# Design review: a nanobody against a GIY-YIG domain protein

The starting design was a nanobody (VHH) modelled against a GIY-YIG domain-containing protein from Alphaproteobacteria, which it met with all three CDR loops and part of its framework. Every structure here was computed, and each verdict on binding is a prediction from the modelled interface, not a measurement.

Target sequence: MSRRFPFIAVYMMSSRPGGPLYTGVTADLNRRIYEHQSGLADGFTRKYNCKMLVWYEMHDLMGAAIQREKRIKKYPRRWKVNLIEAMNPEWRDLSETLWHN

Starting nanobody: QLQLVESGGGLVQPGGSLRLSCEASGFISRINFTGWYRQAPGKQRELVAFINRLGITNYADSVKGRFTISRDNAKNTVYLQMNSLRPEDTAIYYCAALTLSGFSFVAYWGKGTPVTVSS

Folding the sequences together gives this model.
Amino acid sequence: MSRRFPFIAVYMMSSRPGGPLYTGVTADLNRRIYEHQSGLADGFTRKYNCKMLVWYEMHDLMGAAIQREKRIKKYPRRWKVNLIEAMNPEWRDLSETLWHN
Amino acid sequence: QLQLVESGGGLVQPGGSLRLSCEASGFISRINFTGWYRQAPGKQRELVAFINRLGITNYADSVKGRFTISRDNAKNTVYLQMNSLRPEDTAIYYCAALTLSGFSFVAYWGKGTPVTVSS
Repeated sequence: MSRRFPFIAVYMMSSRPGGPLYTGVTADLNRRIYEHQSGLADGFTRKYNCKMLVWYEMHDLMGAAIQREKRIKKYPRRWKVNLIEAMNPEWRDLSETLWHN
Repeated sequence: QLQLVESGGGLVQPGGSLRLSCEASGFISRINFTGWYRQAPGKQRELVAFINRLGITNYADSVKGRFTISRDNAKNTVYLQMNSLRPEDTAIYYCAALTLSGFSFVAYWGKGTPVTVSS
């Protein structure tokens, strides 16, 4: 039986490998990434054209995701880069795996 | 329709290993993610690991470094290699496949394969 699946996630956006990093949390990663890529999300990602999803982490509960996002926002840049490169060493736009096929 | 069949569960001693398999059939071309959840008696189902079409993986903190998810696209099968098993890993393990419908994922679930870790 199929049913709608909420995609709760903590995520990071960038404009290029090694570029500026935005950290966010959402109850619906697909919709949130669409908003960033379409320029509908105000602030940092629009100003710096951060339209690439470079890292994400799925969560079961929004409360846990919010706490994780708060911790990651306080990480030094090197630690954020370590998270990205452990999952995505080539800094590919991971949103392509959300929209294709 | 899309069907998922899990296998590889069983009884194992602490410190042991098991390899779970999830074979997908039917409309498999629409699967974006495949992964594993687990549920112990009286507890909520929890995420264990997911893998997408490009091989990008995601793990729960409780299993990082001990479990490895992988995929064989030719066999439409996703594996969960579970090492250094602990009694708290005891649960029914469910395979899940996420398909994209518009901007939303829709989940398909297997019937589960039980894993018991005890001496």

Numbering is sequential along each chain and follows no antibody scheme.

CDR3 lay along the target's N-terminal loop, where binder F105 and A107 made backbone-to-backbone hydrogen bonds with target F5 and R3, respectively. Binder Y37, L98, F105 and A107 all gathered around target F5. Binder L47, F50 and N58 met the target strand carrying E57 and M58, while binder N32 and residues 52 to 54 reached the target's C-terminal end, from T97 to N101.

Each variant was made from the template, meaning the best design up to that point.

## 1. T57R

Binder T57, in CDR2, only grazed target M87 before it was replaced with arginine. Predicted affinity was about the same, and the template was kept. The arginine also just brushed M87, so its extra length and charge apparently found no partner.

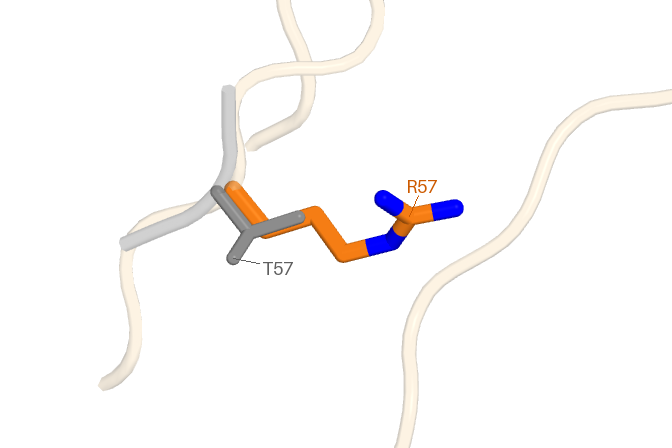
T57R, with no target residue near enough to draw; close-ups show the old side chain in gray, the new one in orange and target residues in blue. Here and below, any dashes link polar atoms that lie close in one sampled model; some don't hold up in repeat predictions, and the text doesn't count them.

## 2. R30K

This mutation put lysine in place of CDR1 residue R30, which had no consistent contact with the target. It made little difference to predicted affinity and was not carried forward. Lysine kept the positive charge and was equally unengaged. Elsewhere, a close approach between two acids, binder D61 and target E57, disappeared without evident benefit.

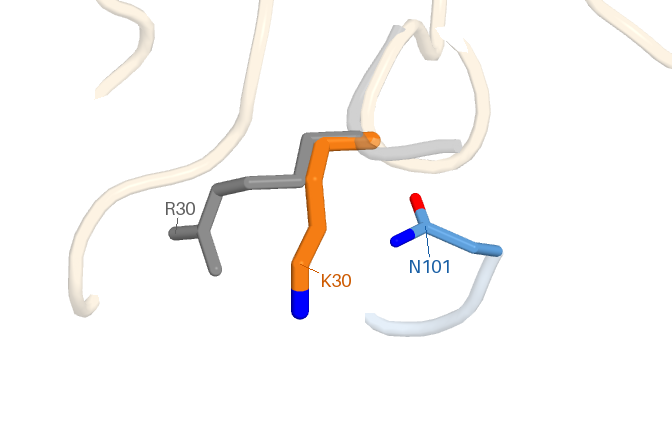
R30K, shown with target N101.

## 3. A107E

In CDR3, A107 paired its backbone with target R3 and rested against target F5. With glutamate there, predicted affinity was lower, so alanine stayed. The variant could not be placed reliably on the target, leaving its contacts unknown. A long, charged side chain may fit poorly where a methyl group met an aromatic ring, even with target arginines nearby.

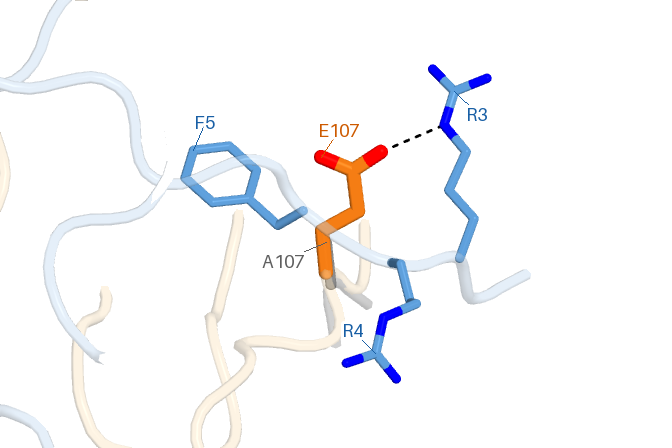
A107E beside target R3, R4 and F5.

## 4. R53P

CDR2 residue R53, which leaned on target N101, was changed to proline. The variant had lower predicted affinity and was set aside. No dependable binding geometry emerged. Proline restricts the backbone and removes its amide hydrogen, so a distorted CDR2 is one possible explanation.

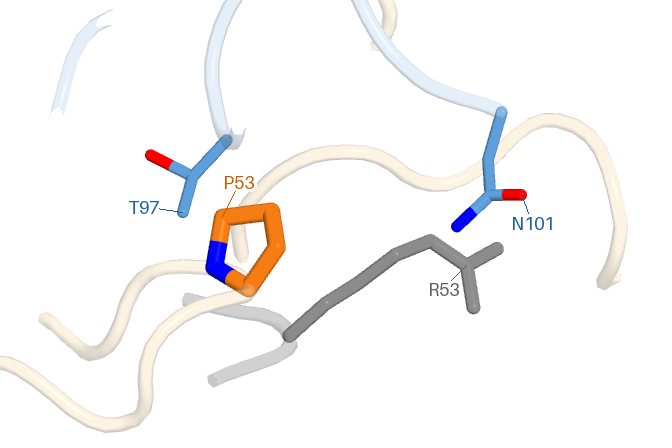
R53P laid onto the template's pose, with target T97 and N101.

## 5. R53K

The same arginine, lying against target N101, was next replaced with lysine. Predicted affinity held level, and R53 remained in the template. Lysine made only glancing contact with target H100 and N101, and binder D61 was no longer close to target E57. Arginine's packing therefore seemed dispensable, which pointed to the backbone as the trouble with proline.

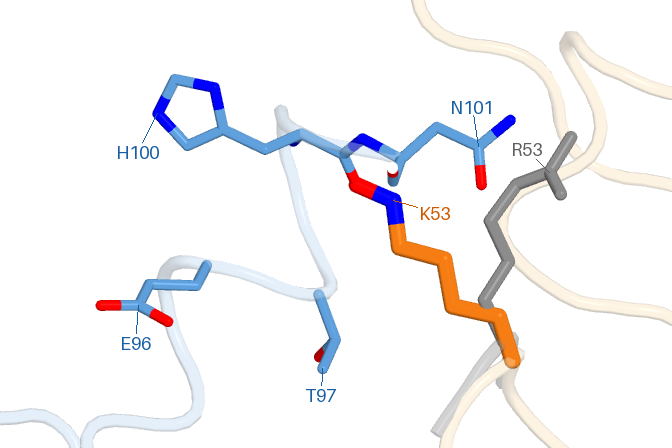
R53K with target E96, T97, H100 and N101.

## 6. N58S

Binder N58, in CDR2, lay against target E57 and hydrogen-bonded to the backbone of target M58. Shortening it to serine lowered predicted affinity, and the mutation was dropped. The modelled complex was too uncertain to read contacts from. Serine can form hydrogen bonds, but it may have been too short to reach the target strand.

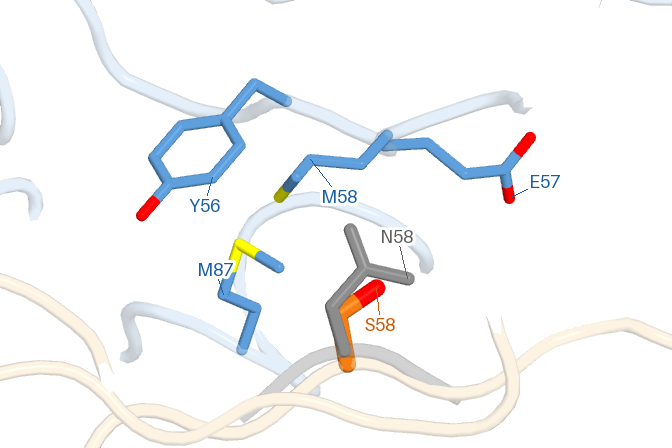
N58S with target Y56, E57, M58 and M87.

## 7. Y108T

At the end of CDR3, Y108 rested on target S2 and was exchanged for threonine. There was no appreciable change in predicted affinity, so tyrosine was retained. Threonine hydrogen-bonded to S2, and binder K64 no longer sat near the similarly charged target R68. A small polar contact seemed to serve about as well as the ring.

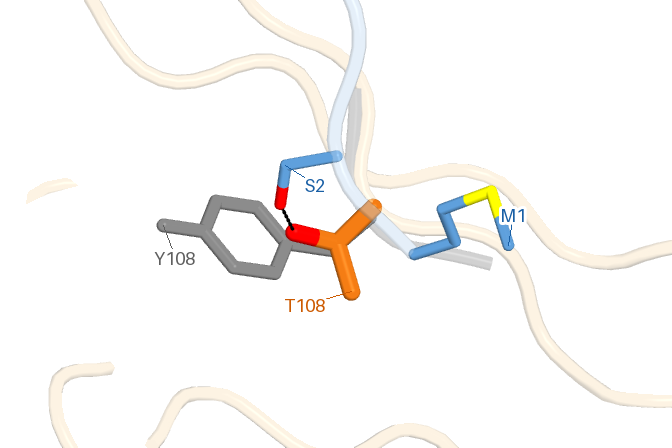
Y108T near target M1 and S2.

## 8. L98F

Phenylalanine replaced binder L98, one of the CDR3 residues pressed against target F5. Predicted affinity came out lower, and the template kept leucine. The variant's position on the target was uncertain. Because several binder side chains already shared the space around F5, a larger, rigid ring may have crowded them.

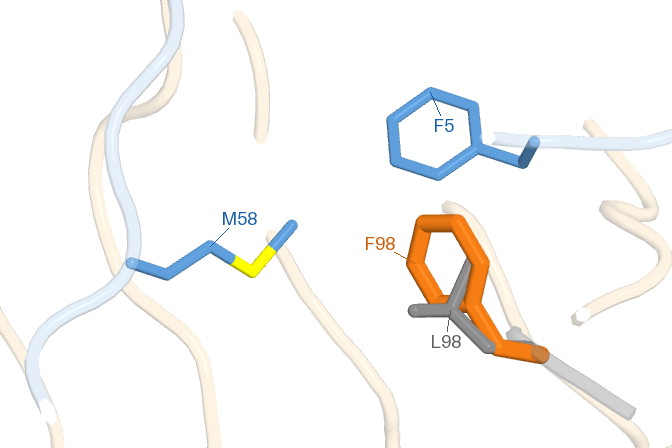
Binder L98F with target F5 and M58.

## 9. V106Q

CDR3 residue V106, which touched target S2 and R3, became glutamine. The variant roughly matched the template in predicted affinity and was not adopted. Glutamine hydrogen-bonded to the backbone of target R4, and the close approach of binder D61 to target E57 was lost. The new bond may simply have offset the packing that valine had supplied.

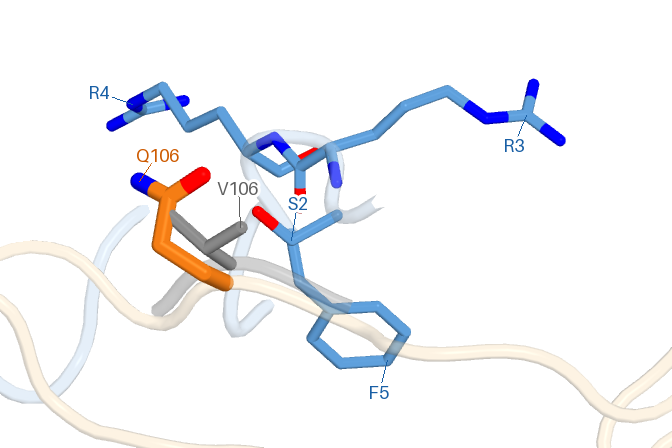
V106Q alongside target S2, R3, R4 and F5.

## 10. N58Q

Binder N58, with its contact on target E57 and its hydrogen bond to the target M58 backbone, was lengthened to glutamine. Predicted affinity was higher, and this variant became the template.

Glutamine preserved both interactions and added packing against target M58. Binder F50 also gained contact with target Y56, while two like-charge pairings disappeared: binder D61 with target E57, and binder K64 with target R68. The extra methylene plausibly let the amide keep its bond while the neighbouring surfaces settled into a better fit.

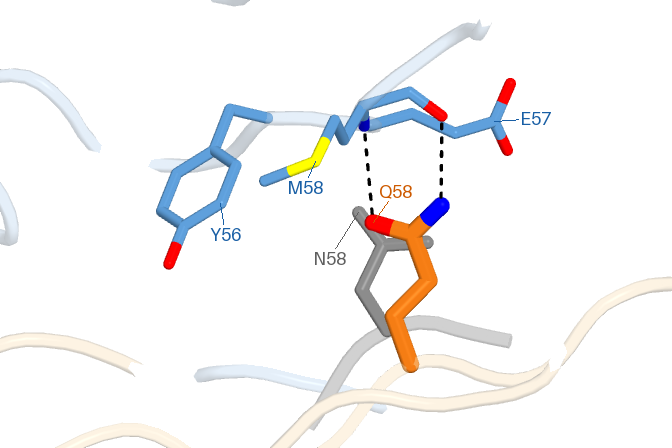
N58Q with target Y56, E57 and M58.

## 11. F105V

In the new template, CDR3 residue F105 paired its backbone with target F5 and set its ring against target F7, N30 and L98. Substituting valine gave lower predicted affinity, so phenylalanine stayed.

Valine kept the backbone bond and touched target F5 and F7, but no longer reached N30 or L98. Binder L100 picked up target L98, while binder L47 lost its packing against target M58 and binder F50 against target Y56. The smaller side chain probably left this largely hydrophobic site underfilled.

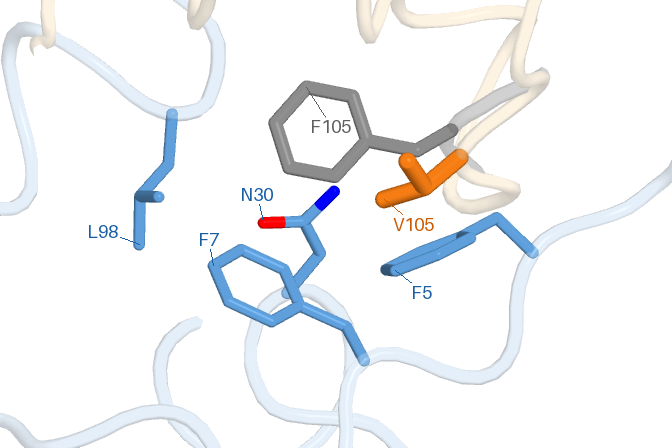
F105V among target F5, F7, N30 and L98.

## 12. V106E

Binder V106, by now resting only on target S2, was changed to glutamate. This raised predicted affinity, and V106E joined N58Q in the template. Glutamate lay against target R3, although no salt bridge was seen. Since the similarly sized but neutral glutamine had made no difference on the earlier template, attraction to the basic R3 and R4 stretch of the target was a reasonable explanation.

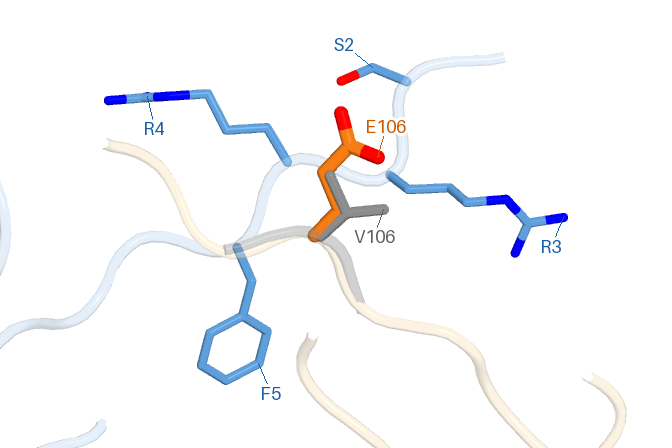
V106E alongside target S2, R3, R4 and F5.

## 13. R53T

Threonine was introduced at binder R53, which still contacted target N101. Predicted affinity was essentially unchanged, and the template stood. Threonine only skimmed target T97, while binder F103 gained contact with target W99. Taken with the lysine variant, this suggested that position 53 needed neither arginine's length nor a positive charge.

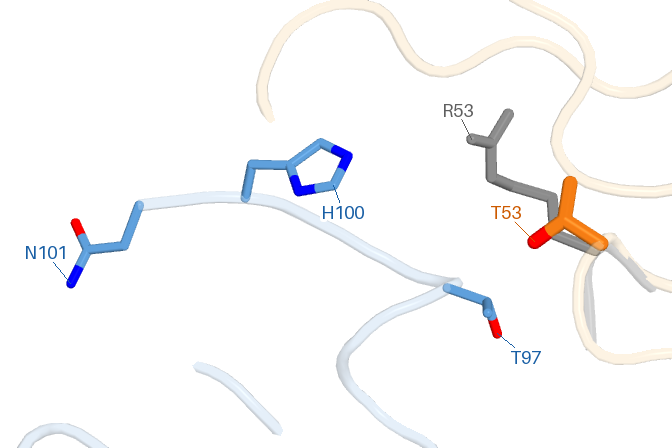
R53T with target T97, H100 and N101.

## 14. F105W

Binder F105, backbone-bonded to target F5 and nestled against target F7, N30 and L98, was enlarged to tryptophan. The result was higher predicted affinity, and the mutation was carried forward.

Tryptophan retained those contacts, added packing against target F5 and hydrogen-bonded to target N30. Its indole offers a broader surface and an NH donor, which probably suited a hydrophobic site with a polar edge. That reading also fit the loss seen with valine.

The surroundings shifted too. Binder R53 gained contact with target T97 and a bond to the target H100 backbone, and the backbone of binder L100 bonded to target N101. In exchange, binder F33 and N52 lost packing against target L98 and T97, respectively, and binder F103 lost its backbone bond to target N30.

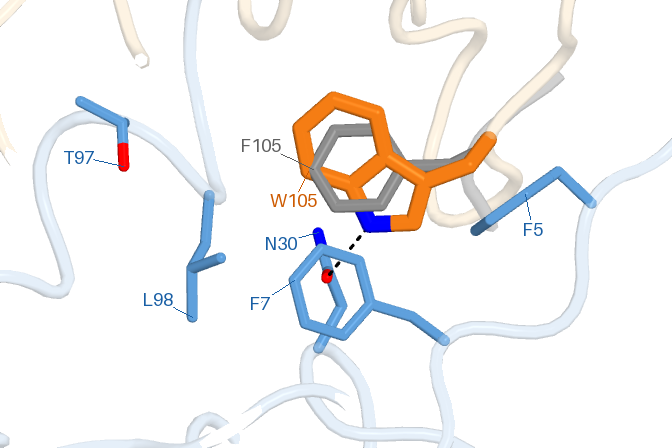
F105W among target F5, F7, N30, T97 and L98.

## 15. N52H

In CDR2, N52 hydrogen-bonded to target Y56. Replacing it with histidine left predicted affinity about where it was, and asparagine was kept. Histidine instead lay against target T97 and bonded to its backbone. Binder R53 gained a bond to the target N101 backbone, but binder R53 and L54 lost their packing against T97, as did binder F50 against Y56. Gains and losses appeared to cancel.

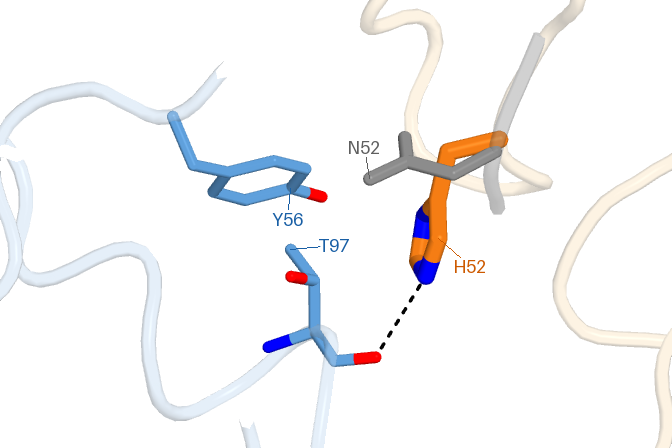
N52H with target Y56 and T97.

## 16. Q58R

Binder Q58, which lay across target E57 and M58 and bonded to the latter's backbone, was mutated to arginine. Predicted affinity was far lower, and glutamine stayed. No trustworthy arrangement of the complex was found, so any pairing with the acidic E57 remained unknown. With the serine result, this suggested that the site preferred a neutral amide of suitable reach to a shorter or a longer, charged side chain.

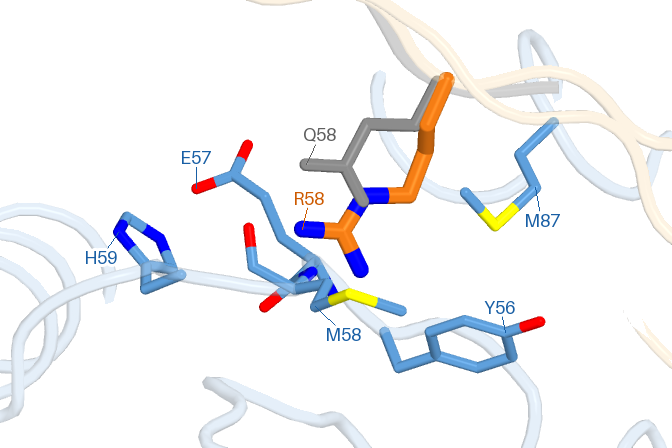
Q58R laid onto the template's pose, with target Y56, E57, M58, H59 and M87.

## 17. S104T

CDR3 residue S104, at this stage only lightly touching target R4, was changed to threonine. Predicted affinity hardly moved, and the template kept serine. Threonine made fuller contact with R4, presumably through its added methyl group, but that contact appeared to count for little.

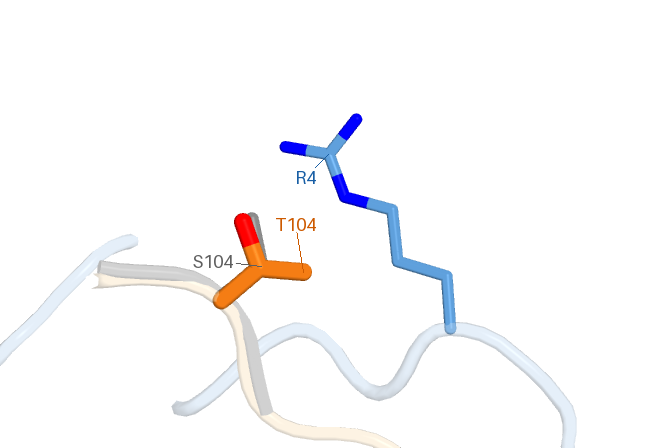
S104T beside target R4.

## 18. N32S

Serine replaced CDR1 residue N32, which hydrogen-bonded to the backbone of target H100. Predicted affinity fell, and the mutation was not kept. Serine was only in marginal contact with target T97 and H100, and the bond between the binder L100 backbone and target N101 also vanished. Asparagine's reach probably helped hold the target's C-terminal tail in place.

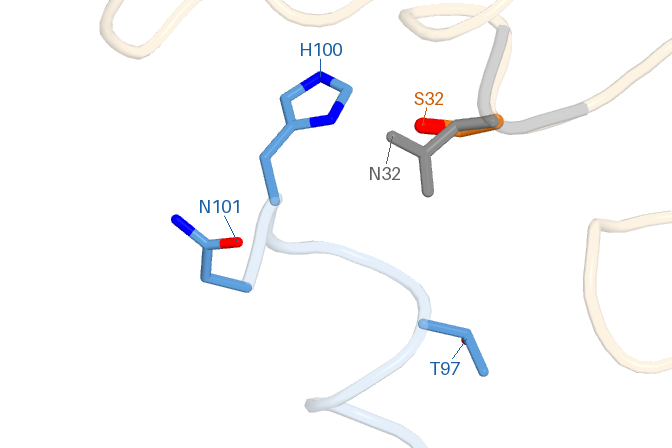
N32S with target T97, H100 and N101.

## 19. R30T

Binder R30, which now just grazed target N101, was replaced with threonine. Predicted affinity was higher, and the variant became the template. Threonine touched N101 just as faintly, so the contacts did not explain the gain. Lysine had made no difference earlier, and removing a long, positive side chain may have helped indirectly.

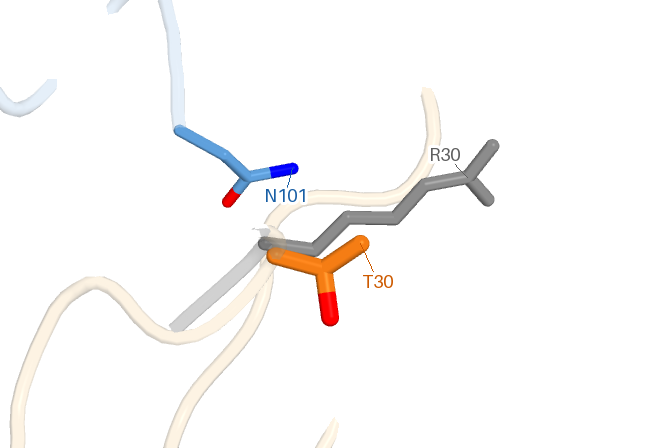
R30T, shown with target N101.

## The final design and what the target wants

The best design carried R30T, N58Q, F105W and V106E. Its predicted affinity was far higher than that of the starting nanobody, and its interface was modelled with confidence.

Final nanobody: QLQLVESGGGLVQPGGSLRLSCEASGFISTINFTGWYRQAPGKQRELVAFINRLGITQYADSVKGRFTISRDNAKNTVYLQMNSLRPEDTAIYYCAALTLSGFSWEAYWGKGTPVTVSS

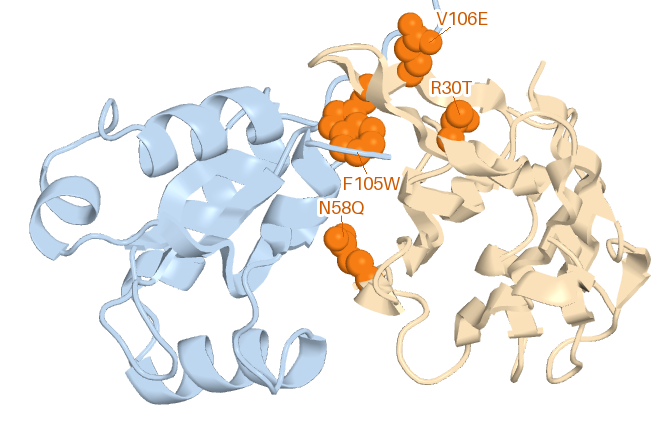
The whole final complex, with the target in pale blue, the binder in pale orange and the side chains that differ from the start as orange spheres.

The predictions favor a CDR3 that pairs its backbone with target F5 and R3 through binder positions 105 and 107. Position 105 does best with a large aromatic, especially tryptophan, which spans target F5, F7 and L98 and bonds to target N30. Glutamate is favored at binder 106, beside target R3. Around target F5, the predictions prefer alanine at binder 107 and leucine at binder 98 to the larger replacements tried.

Outside CDR3, they favor two amides that reach the target's backbone: glutamine at binder 58 for target M58, and asparagine at binder 32 for target T97 and H100. Threonine is favored at binder 30, for unclear reasons. Binder F33, Y37, L47, F50, L54 and I56 supply packing in both the starting and final models, but were never varied.

Binder positions 52, 57, 104 and 108 each tolerated the one substitution tried, and 53 accepted lysine or threonine. For higher predicted affinity, the binder changes to avoid are serine at 32 or 58, proline at 53, phenylalanine at 98, valine at 105, glutamate at 107 and, above all, arginine at 58.